The target is a thioredoxin-like fold domain-containing protein from Bacillota: MSEKLVVDILTLDAVQCAACQYMLEAVTALPENVRQHIQYKEWNIKGPEGINKFLEYKARVLPTIVINGDIVFESIIPMYEELLDALAARAPDVLKTEIEKVRTTE

The starting design is a 65-residue helical minibinder: PSLKEIMEEIRKVYEELRKQGGTLQDVAKGFKKVIEANIGKLNDEEREELYDVIDKMYSEIMASR

The predicted pose of the binder on its target:
Amino acid sequence: MSEKLVVDILTLDAVQCAACQYMLEAVTALPENVRQHIQYKEWNIKGPEGINKFLEYKARVLPTIVINGDIVFESIIPMYEELLDALAARAPDVLKTEIEKVRTTE
Amino acid sequence: PSLKEIMEEIRKVYEELRKQGGTLQDVAKGFKKVIEANIGKLNDEEREELYDVIDKMYSEIMASR
């Protein structure tokens, strides 16, 4: 059974929140071999669904990256290597392998 | 209630919570209650208008220290 790592990105409207835009870009800029093992979604808190996610995860600020239900980055845009580390720490084996390939290939 | 009445309730919730030093979580909780009670009474255009107002209020919180 293939398991994708769930990454939720809690945001305000990207036009009005530059840090939210940068955080979303950090995730979308991940190499394809890594991204194919991630299920990510942006949740804008203007509507009830985004509010529910924000409250469910007990988030406090925006933007926020939640990986498999754990708040990992709050308000601070992770460096590429920090994002990889956070993903690898929580990843199934197949994704860990792909992340290691990225680090050795550049 | 009409869209204008719902927006006024949202504004009152926002103003009261901000006066009390309410966090983004506090404001989001307050907005959720008003939205859930009233969203079924609004058409799609009205919902988008309400969401736009709410989005601006969130932006104000994020811009303040």

The site combines a short target helix, carrying Pro48, Ile51, Asn52, Phe54 and Leu55, with loops that contribute Leu12, Gln16, Ile45 to Gly47 and Lys58 to Leu62. The binder meets it with helices 2 and 3. All structures and binding effects here are computed, not measured. Each candidate is built on, and compared with, the best design so far, which I call the working design.

## Candidate 1: Lys29→Met

Binder Lys29, on helix 2, rests against target Leu55. Consider Lys29→Met, which is predicted to leave binding about where it was. Methionine keeps that contact, while binder Leu24 slips off target Ile45. Lysine's aliphatic stem probably already supplies what Leu55 needs. We keep the lysine.

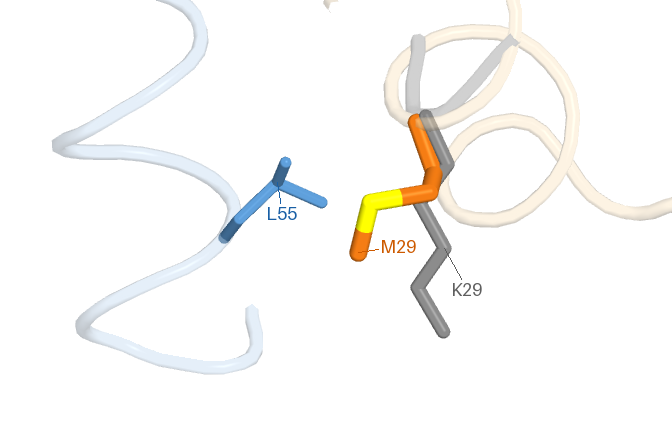
Lys29→Met beside target Leu55, with the old side chain gray, the new one orange and target residues blue. Here and below, any dashes link polar atoms that lie close in one sampled model; the text counts only contacts that most of the models share.

## Candidate 2: Leu24→Asp and Lys56→Glu

Binder Leu24, on helix 2, sits against the target's Ile45, Phe54 and Leu62, while Lys56, on helix 3, grazes target Gln16. Think of this pair as a severe downgrade to predicted binding. No reliable bound arrangement emerges, and we discard both. The cost of burying a carboxylate among hydrophobic residues is my first suspect, though the substitutions are not separated.

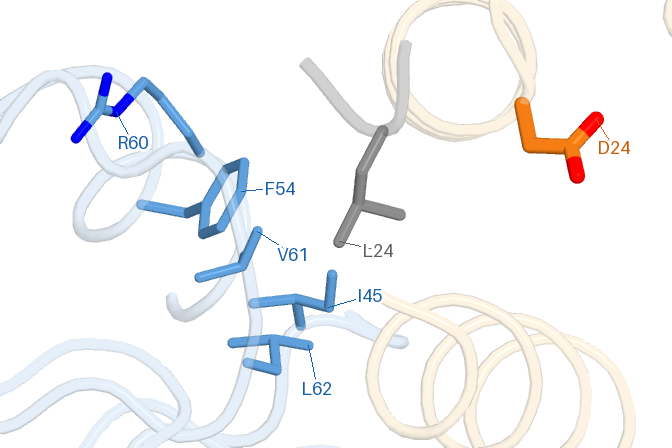
Leu24→Asp overlaid on the earlier design's pose, with target Ile45, Phe54, Arg60, Val61 and Leu62.

## Candidate 3: Ser59→Tyr and Met62→Trp

On helix 3, Ser59 hydrogen-bonds to target Gln16 and Met62 touches target Leu62. When you put both aromatics into the binder, predicted affinity holds. Tyr59 leans on Gln16, and Trp62 reaches target Leu12 and hydrogen-bonds to the Leu62 backbone. This edge seems to accept bulk without rewarding it, so the working design stands.

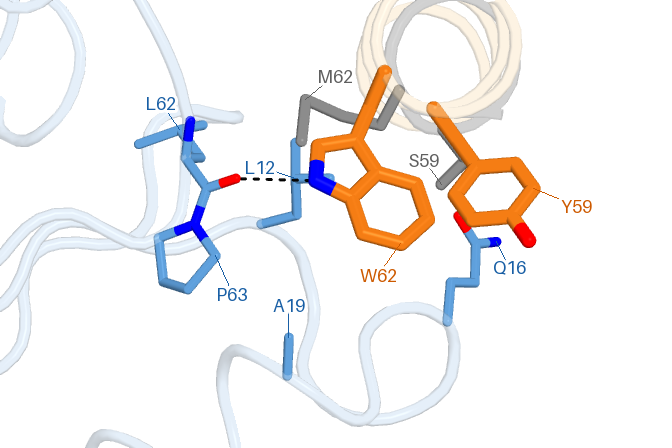
Ser59→Tyr and Met62→Trp with target Leu12, Gln16, Ala19, Leu62 and Pro63.

## Candidate 4: Lys29→Phe

Here a ring replaces the binder lysine lying on target Leu55. The Lys29→Phe variant's predicted engagement with the target remains steady. Phenylalanine touches the same leucine and finds no other partner. As with methionine, extra hydrophobicity apparently buys little here, and Lys29 stays.

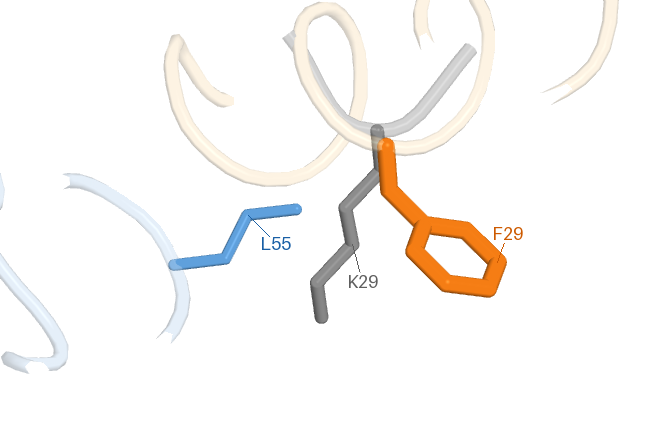
Lys29→Phe next to target Leu55.

## Candidate 5: Gln25→Arg and Tyr51→Glu

Gln25, on helix 2, contacts target Phe54, Ala59 and Arg60 and hydrogen-bonds to the Ala59 backbone. Tyr51, on helix 3, covers target Lys46, Gly47 and Pro48. Consider these substitutions together, which improve predicted binding.

Arg25 retains the glutamine's contacts and extends to target Leu55 and Lys58. Glu51 touches only Lys46, where its negative charge is plausibly welcome. Longer reach or better charge matching could explain the gain, and we cannot divide the credit. Both enter the working design.

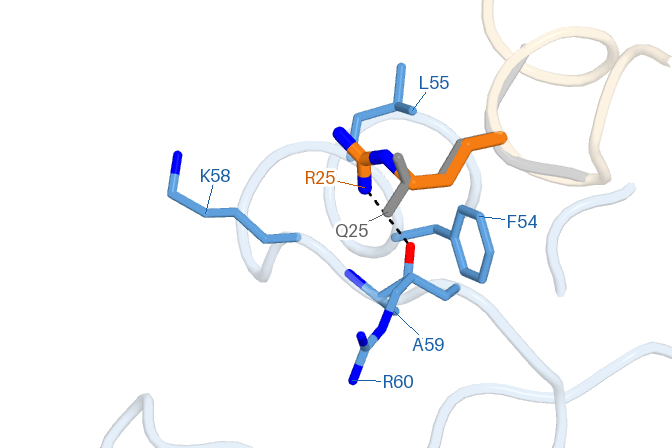
Gln25→Arg with target Phe54, Leu55, Lys58, Ala59 and Arg60.

## Candidate 6: Leu24→Phe

Binder Leu24 now nestles among target Ile45, Phe54, Val61 and Leu62. Think of Leu24→Phe as a major downgrade to modelled binding. The ring keeps most of those neighbours but loses Val61. That seems too little to explain so large a drop; I suspect the rigid ring fits poorly in a hollow that suits a branched side chain. Leucine stays.

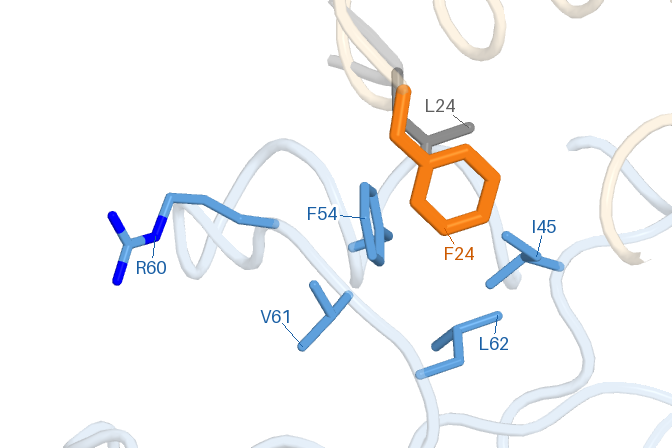
Leu24→Phe among target Ile45, Phe54, Arg60, Val61 and Leu62.

## Candidate 7: Ile35→Tyr

Ile35, farther along helix 2, touches only target Pro48. When you put Ile35→Tyr into the binder, predicted affinity rises. Tyrosine lies against target Gly47, Pro48 and Ile51 and hydrogen-bonds to the Lys46 backbone, while binder Arg47 also settles onto Pro48.

The likely reason is that tyrosine does two jobs where the target's loop turns into helix: its ring covers nonpolar surface, and its hydroxyl satisfies an exposed main-chain group. Tyr35 is carried forward.

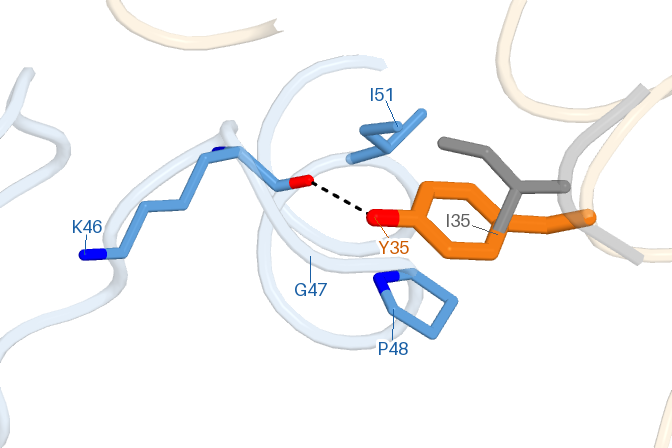
Ile35→Tyr with target Lys46, Gly47, Pro48 and Ile51.

## Candidate 8: Leu24→Tyr and Arg47→His

Binder Leu24 contacts target Phe54, Val61 and Leu62, and Arg47, on helix 3, lies on target Pro48. This variant's predicted engagement with the target fades. His47 still touches Pro48, but Tyr24 keeps only Phe54, trading Val61 and Leu62 for Leu12. Another poorly seated ring at position 24 is plausible, though the histidine may contribute. We keep neither.

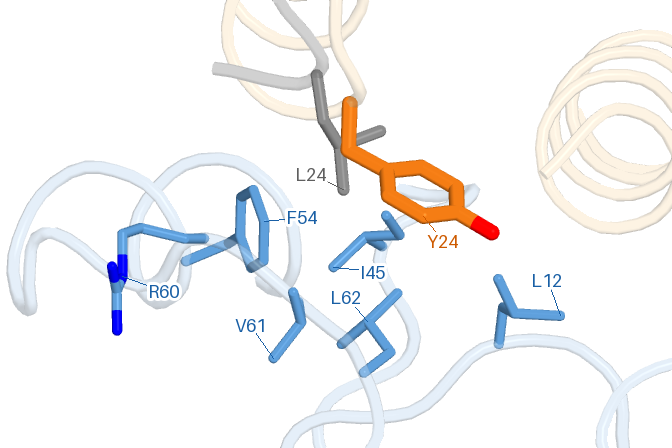
Leu24→Tyr with target Leu12, Ile45, Phe54, Arg60, Val61 and Leu62.

## Candidate 9: Arg47→His and Ser59→Asp

Binder Arg47 rests on target Pro48, and Ser59 just brushes target Leu12. Consider this pairing, which worsens predicted binding. This time His47 has no stable partner on the target, and Asp59 lies against Gln16. Lost reach at 47 could be responsible, as could a new negative charge near the loop bearing target Asp13. Both are dropped.

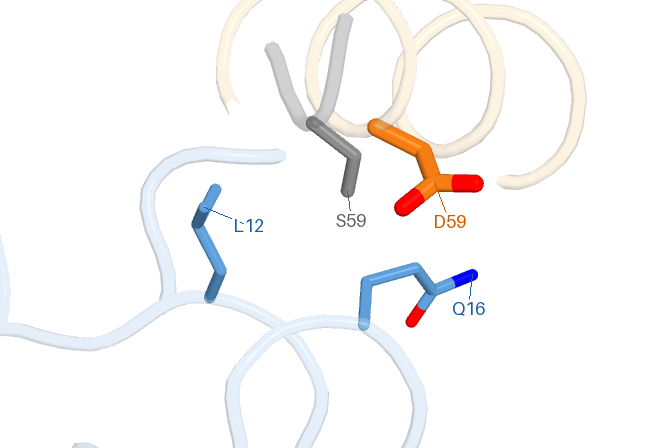
Ser59→Asp with target Leu12 and Gln16.

## Candidate 10: Arg25→Leu

Binder Arg25 stretches across target Phe54, Leu55 and Lys58 to Arg60, hydrogen-bonding to the Ala59 backbone. Think of Arg25→Leu as a downgrade to predicted binding. Leucine touches only Phe54, and the hydrogen bond is gone. It is probably too short to span the end of the target helix, so arginine remains.

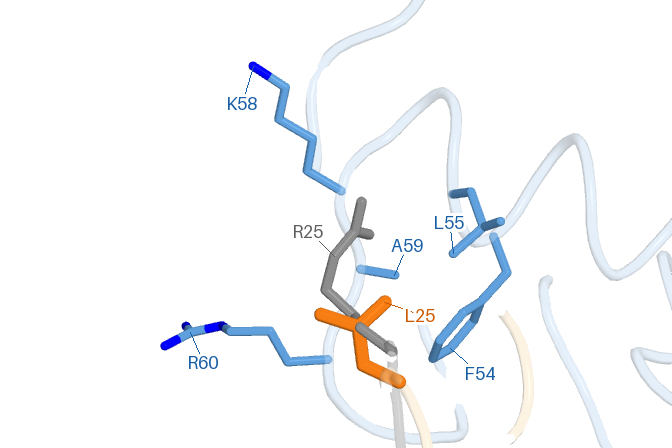
Arg25→Leu against target Phe54, Leu55, Lys58, Ala59 and Arg60.

## Candidate 11: Arg47→Thr and Ile54→Glu

On helix 3, Arg47 meets target Pro48 and Ile54 meets target Lys46. When you put threonine and glutamate in their places, predicted affinity falls sharply. Thr47 makes no lasting contact. Glu54 stays on Lys46 and hydrogen-bonds to the Gly47 backbone, and binder Asp55 forms a salt bridge with Lys46, but Tyr35 loses its backbone hydrogen bond.

The new polar contacts may not repay that loss and the removal of a hydrophobic side chain. The working design is unchanged.

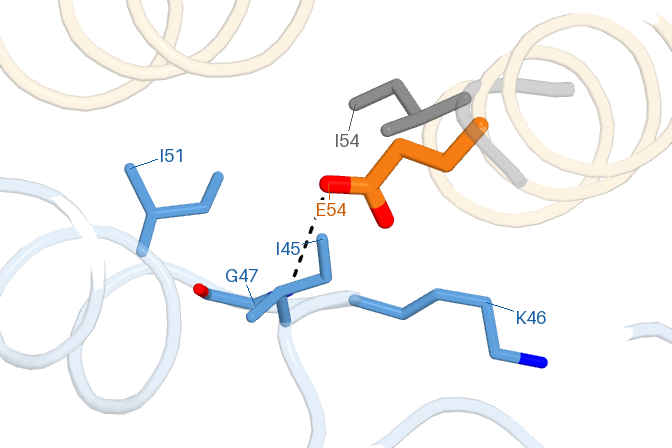
Ile54→Glu with target Ile45, Lys46, Gly47 and Ile51.

## Candidate 12: Arg25→Val and Glu51→Asp

Both substitutions shorten a binder side chain: Arg25 spans target Phe54, Leu55 and the adjoining loop, and Glu51 touches target Lys46 and Gly47. The variant's computed engagement with the target weakens. Val25 retains only Phe54 and Arg60, and Asp51 scarcely reaches Lys46. Either loss of reach could matter, so we take neither forward.

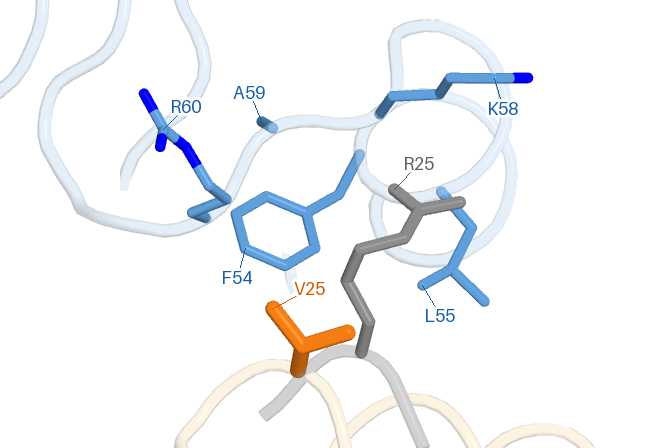
Arg25→Val with target Phe54, Leu55, Lys58, Ala59 and Arg60.

## Candidate 13: Arg25→Tyr

An aromatic now replaces the binder arginine that covers target Phe54, Leu55 and Lys58 to Arg60. Consider Arg25→Tyr, which leaves predicted binding roughly unchanged. Tyrosine gives up Ala59, Arg60 and the backbone hydrogen bond, yet still covers Phe54, Leu55 and Lys58. Set beside leucine and valine, this suggests that reaching Leu55 and Lys58 matters more than positive charge. With nothing gained, Arg25 stays.

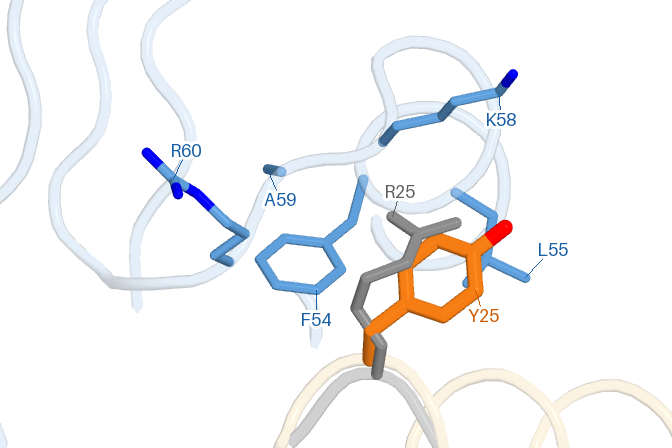
Arg25→Tyr alongside target Phe54, Leu55, Lys58, Ala59 and Arg60.

## Candidate 14: Leu24→Tyr and Lys29→Trp

On helix 2, Leu24 sits on target Phe54, Val61 and Leu62, and Lys29 on target Leu55. Think of these two aromatics as a steep downgrade to predicted binding. The complex can no longer be modelled with confidence. Earlier results point toward position 24, since position 29 accepted phenylalanine, but the larger tryptophan may add crowding. Both are discarded.

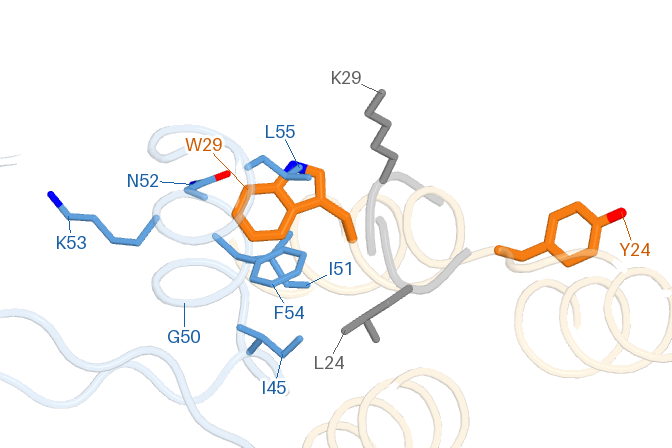
Leu24→Tyr and Lys29→Trp overlaid on the earlier design's pose, with target Ile45 and Gly50 through Leu55.

## Candidate 15: Phe31→Trp

Phe31, on helix 2, makes only glancing contact with target Ile51. When you put Phe31→Trp into the binder, predicted affinity drops heavily. Tryptophan finds no consistent target contact. Elsewhere, binder Arg47 leaves Pro48 and Tyr58 loses its hydrogen bond to the target's Ile45 backbone. Phe31 probably helps pack the binder's own helices, and a larger ring may push them out of position. We keep it.

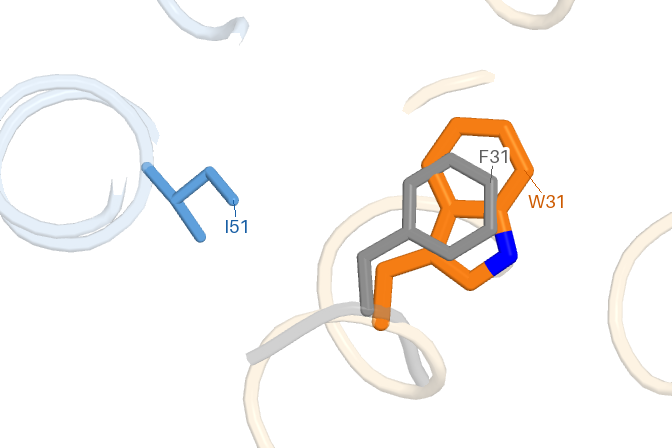
Phe31→Trp near target Ile51.

## Candidate 16: Lys32→Tyr and Glu51→Leu

Lys32, on helix 2, lies on target Ile51 and hydrogen-bonds to Asn52, while binder Glu51 touches target Lys46 and Gly47. This variant's predicted engagement with the target declines. Tyr32 covers Pro48, Ile51 and Asn52 without the hydrogen bond, and Leu51 keeps only Lys46. Binder Arg25 and Arg47 also shed contacts. The ring may shift the binder, or the lost charge beside Lys46 may matter. Neither substitution is retained.

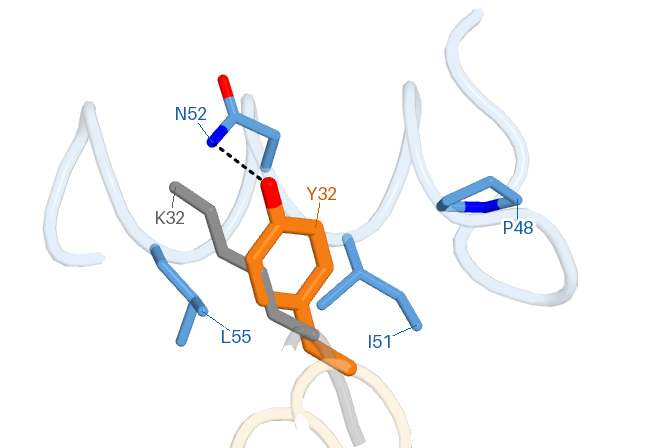
Lys32→Tyr with target Pro48, Ile51, Asn52 and Leu55.

## Candidate 17: Leu24→Phe and Glu51→Ile

Binder Leu24 contacts target Phe54, Val61 and Leu62, and Glu51 lies by target Lys46 and Gly47. Consider this combination, which greatly worsens predicted binding. It yields no trustworthy model of the complex. Phe24 was very costly alone and could account for this, so we learn little about isoleucine at 51. The working design stands.

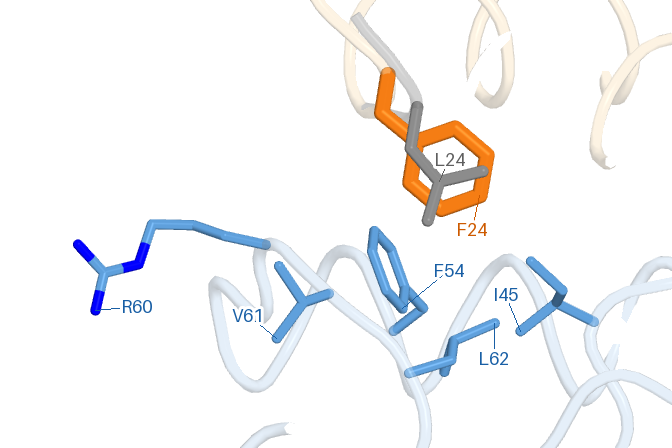
Leu24→Phe with target Ile45, Phe54, Arg60, Val61 and Leu62.

## Candidate 18: Lys32→Leu and Asp55→Ala

Binder Lys32 contacts target Ile51 and hydrogen-bonds to Asn52. Asp55, on helix 3, touches target Lys46 and hydrogen-bonds to the Asp13 backbone, which puts two negative side chains close together. Think of this pair as an upgrade to predicted binding.

Leu32 covers Pro48, Ile51 and Asn52, and Ala55 rests on Gln16. Hydrophobic packing and relief of charge repulsion plausibly outweigh the lost hydrogen bonds. Tyr32 touched the same residues in a candidate that fared worse, so coverage alone is not the explanation, and neither substitution is tested alone. Both join the working design.

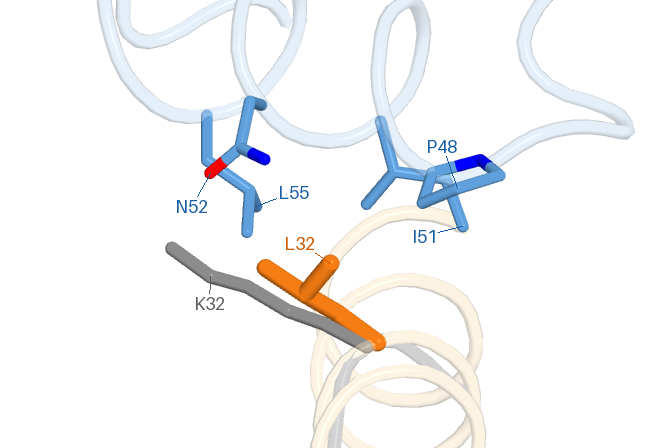
Lys32→Leu against target Pro48, Ile51, Asn52 and Leu55.

## Candidate 19: Ile54→Val and Ser59→Ala

Binder Ile54 touches target Lys46, and Ser59 touches target Gln16. When you trim them to valine and alanine, predicted affinity holds. Each keeps its partner, suggesting that neither the extra carbon nor the hydroxyl is essential. We retain the original residues.

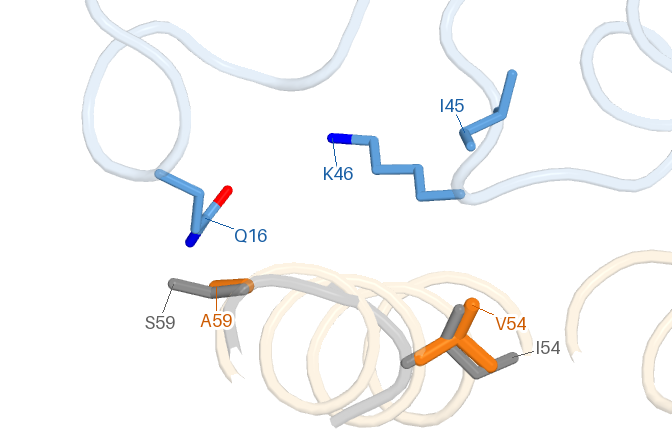
Ile54→Val and Ser59→Ala with target Gln16, Ile45 and Lys46.

## The final design

Candidate 18 is the best overall, carrying Gln25→Arg, Lys32→Leu, Ile35→Tyr, Tyr51→Glu and Asp55→Ala: PSLKEIMEEIRKVYEELRKQGGTLRDVAKGFLKVYEANIGKLNDEEREELEDVIAKMYSEIMASR

It is predicted to bind far better than the starting design, with a confidently modelled interface. Here binder Arg25 hydrogen-bonds to the backbone of target Phe54, Leu55 and Ala59, and binder Arg47 forms a salt bridge with target Glu49.

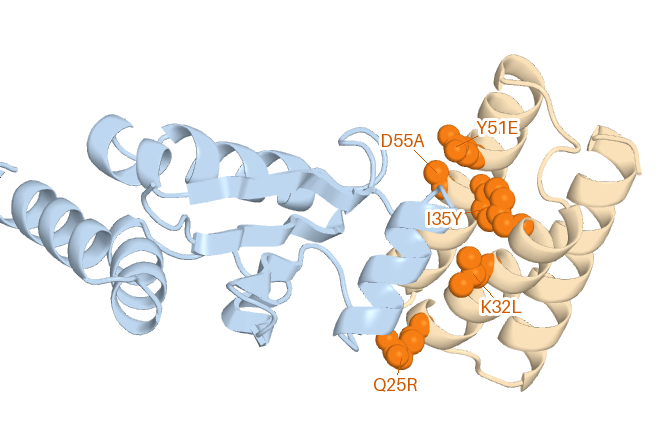
The final complex, with the target pale blue, the binder pale orange and side chains that differ from the start as orange spheres.

## What this target wants

On helix 2, the predictions favor leucine at binder position 24, against target Phe54 and Val61, and a far-reaching side chain at 25, arginine or tyrosine, that extends to target Leu55 and Lys58. They favor tyrosine at 35, covering target Gly47, Pro48 and Ile51 while hydrogen-bonding to the Lys46 backbone; this is the only gain traced to a single substitution. Leucine at 32 is favored together with alanine at 55.

On helix 3, the favored design has arginine at 47 by target Pro48 and Glu49, and glutamate at 51 and an aliphatic residue at 54 against target Lys46, although the evidence comes from paired substitutions. Binder Tyr58 lies on target Leu12 and Ile45, but is never varied. Positions 29, 59 and 62 appear more forgiving.

The predictions argue against aromatic or acidic residues at 24, short side chains at 25 and tryptophan at 31. More tentatively, they discourage shortening Arg47, putting a charge at 54, or placing an acid near target Asp13.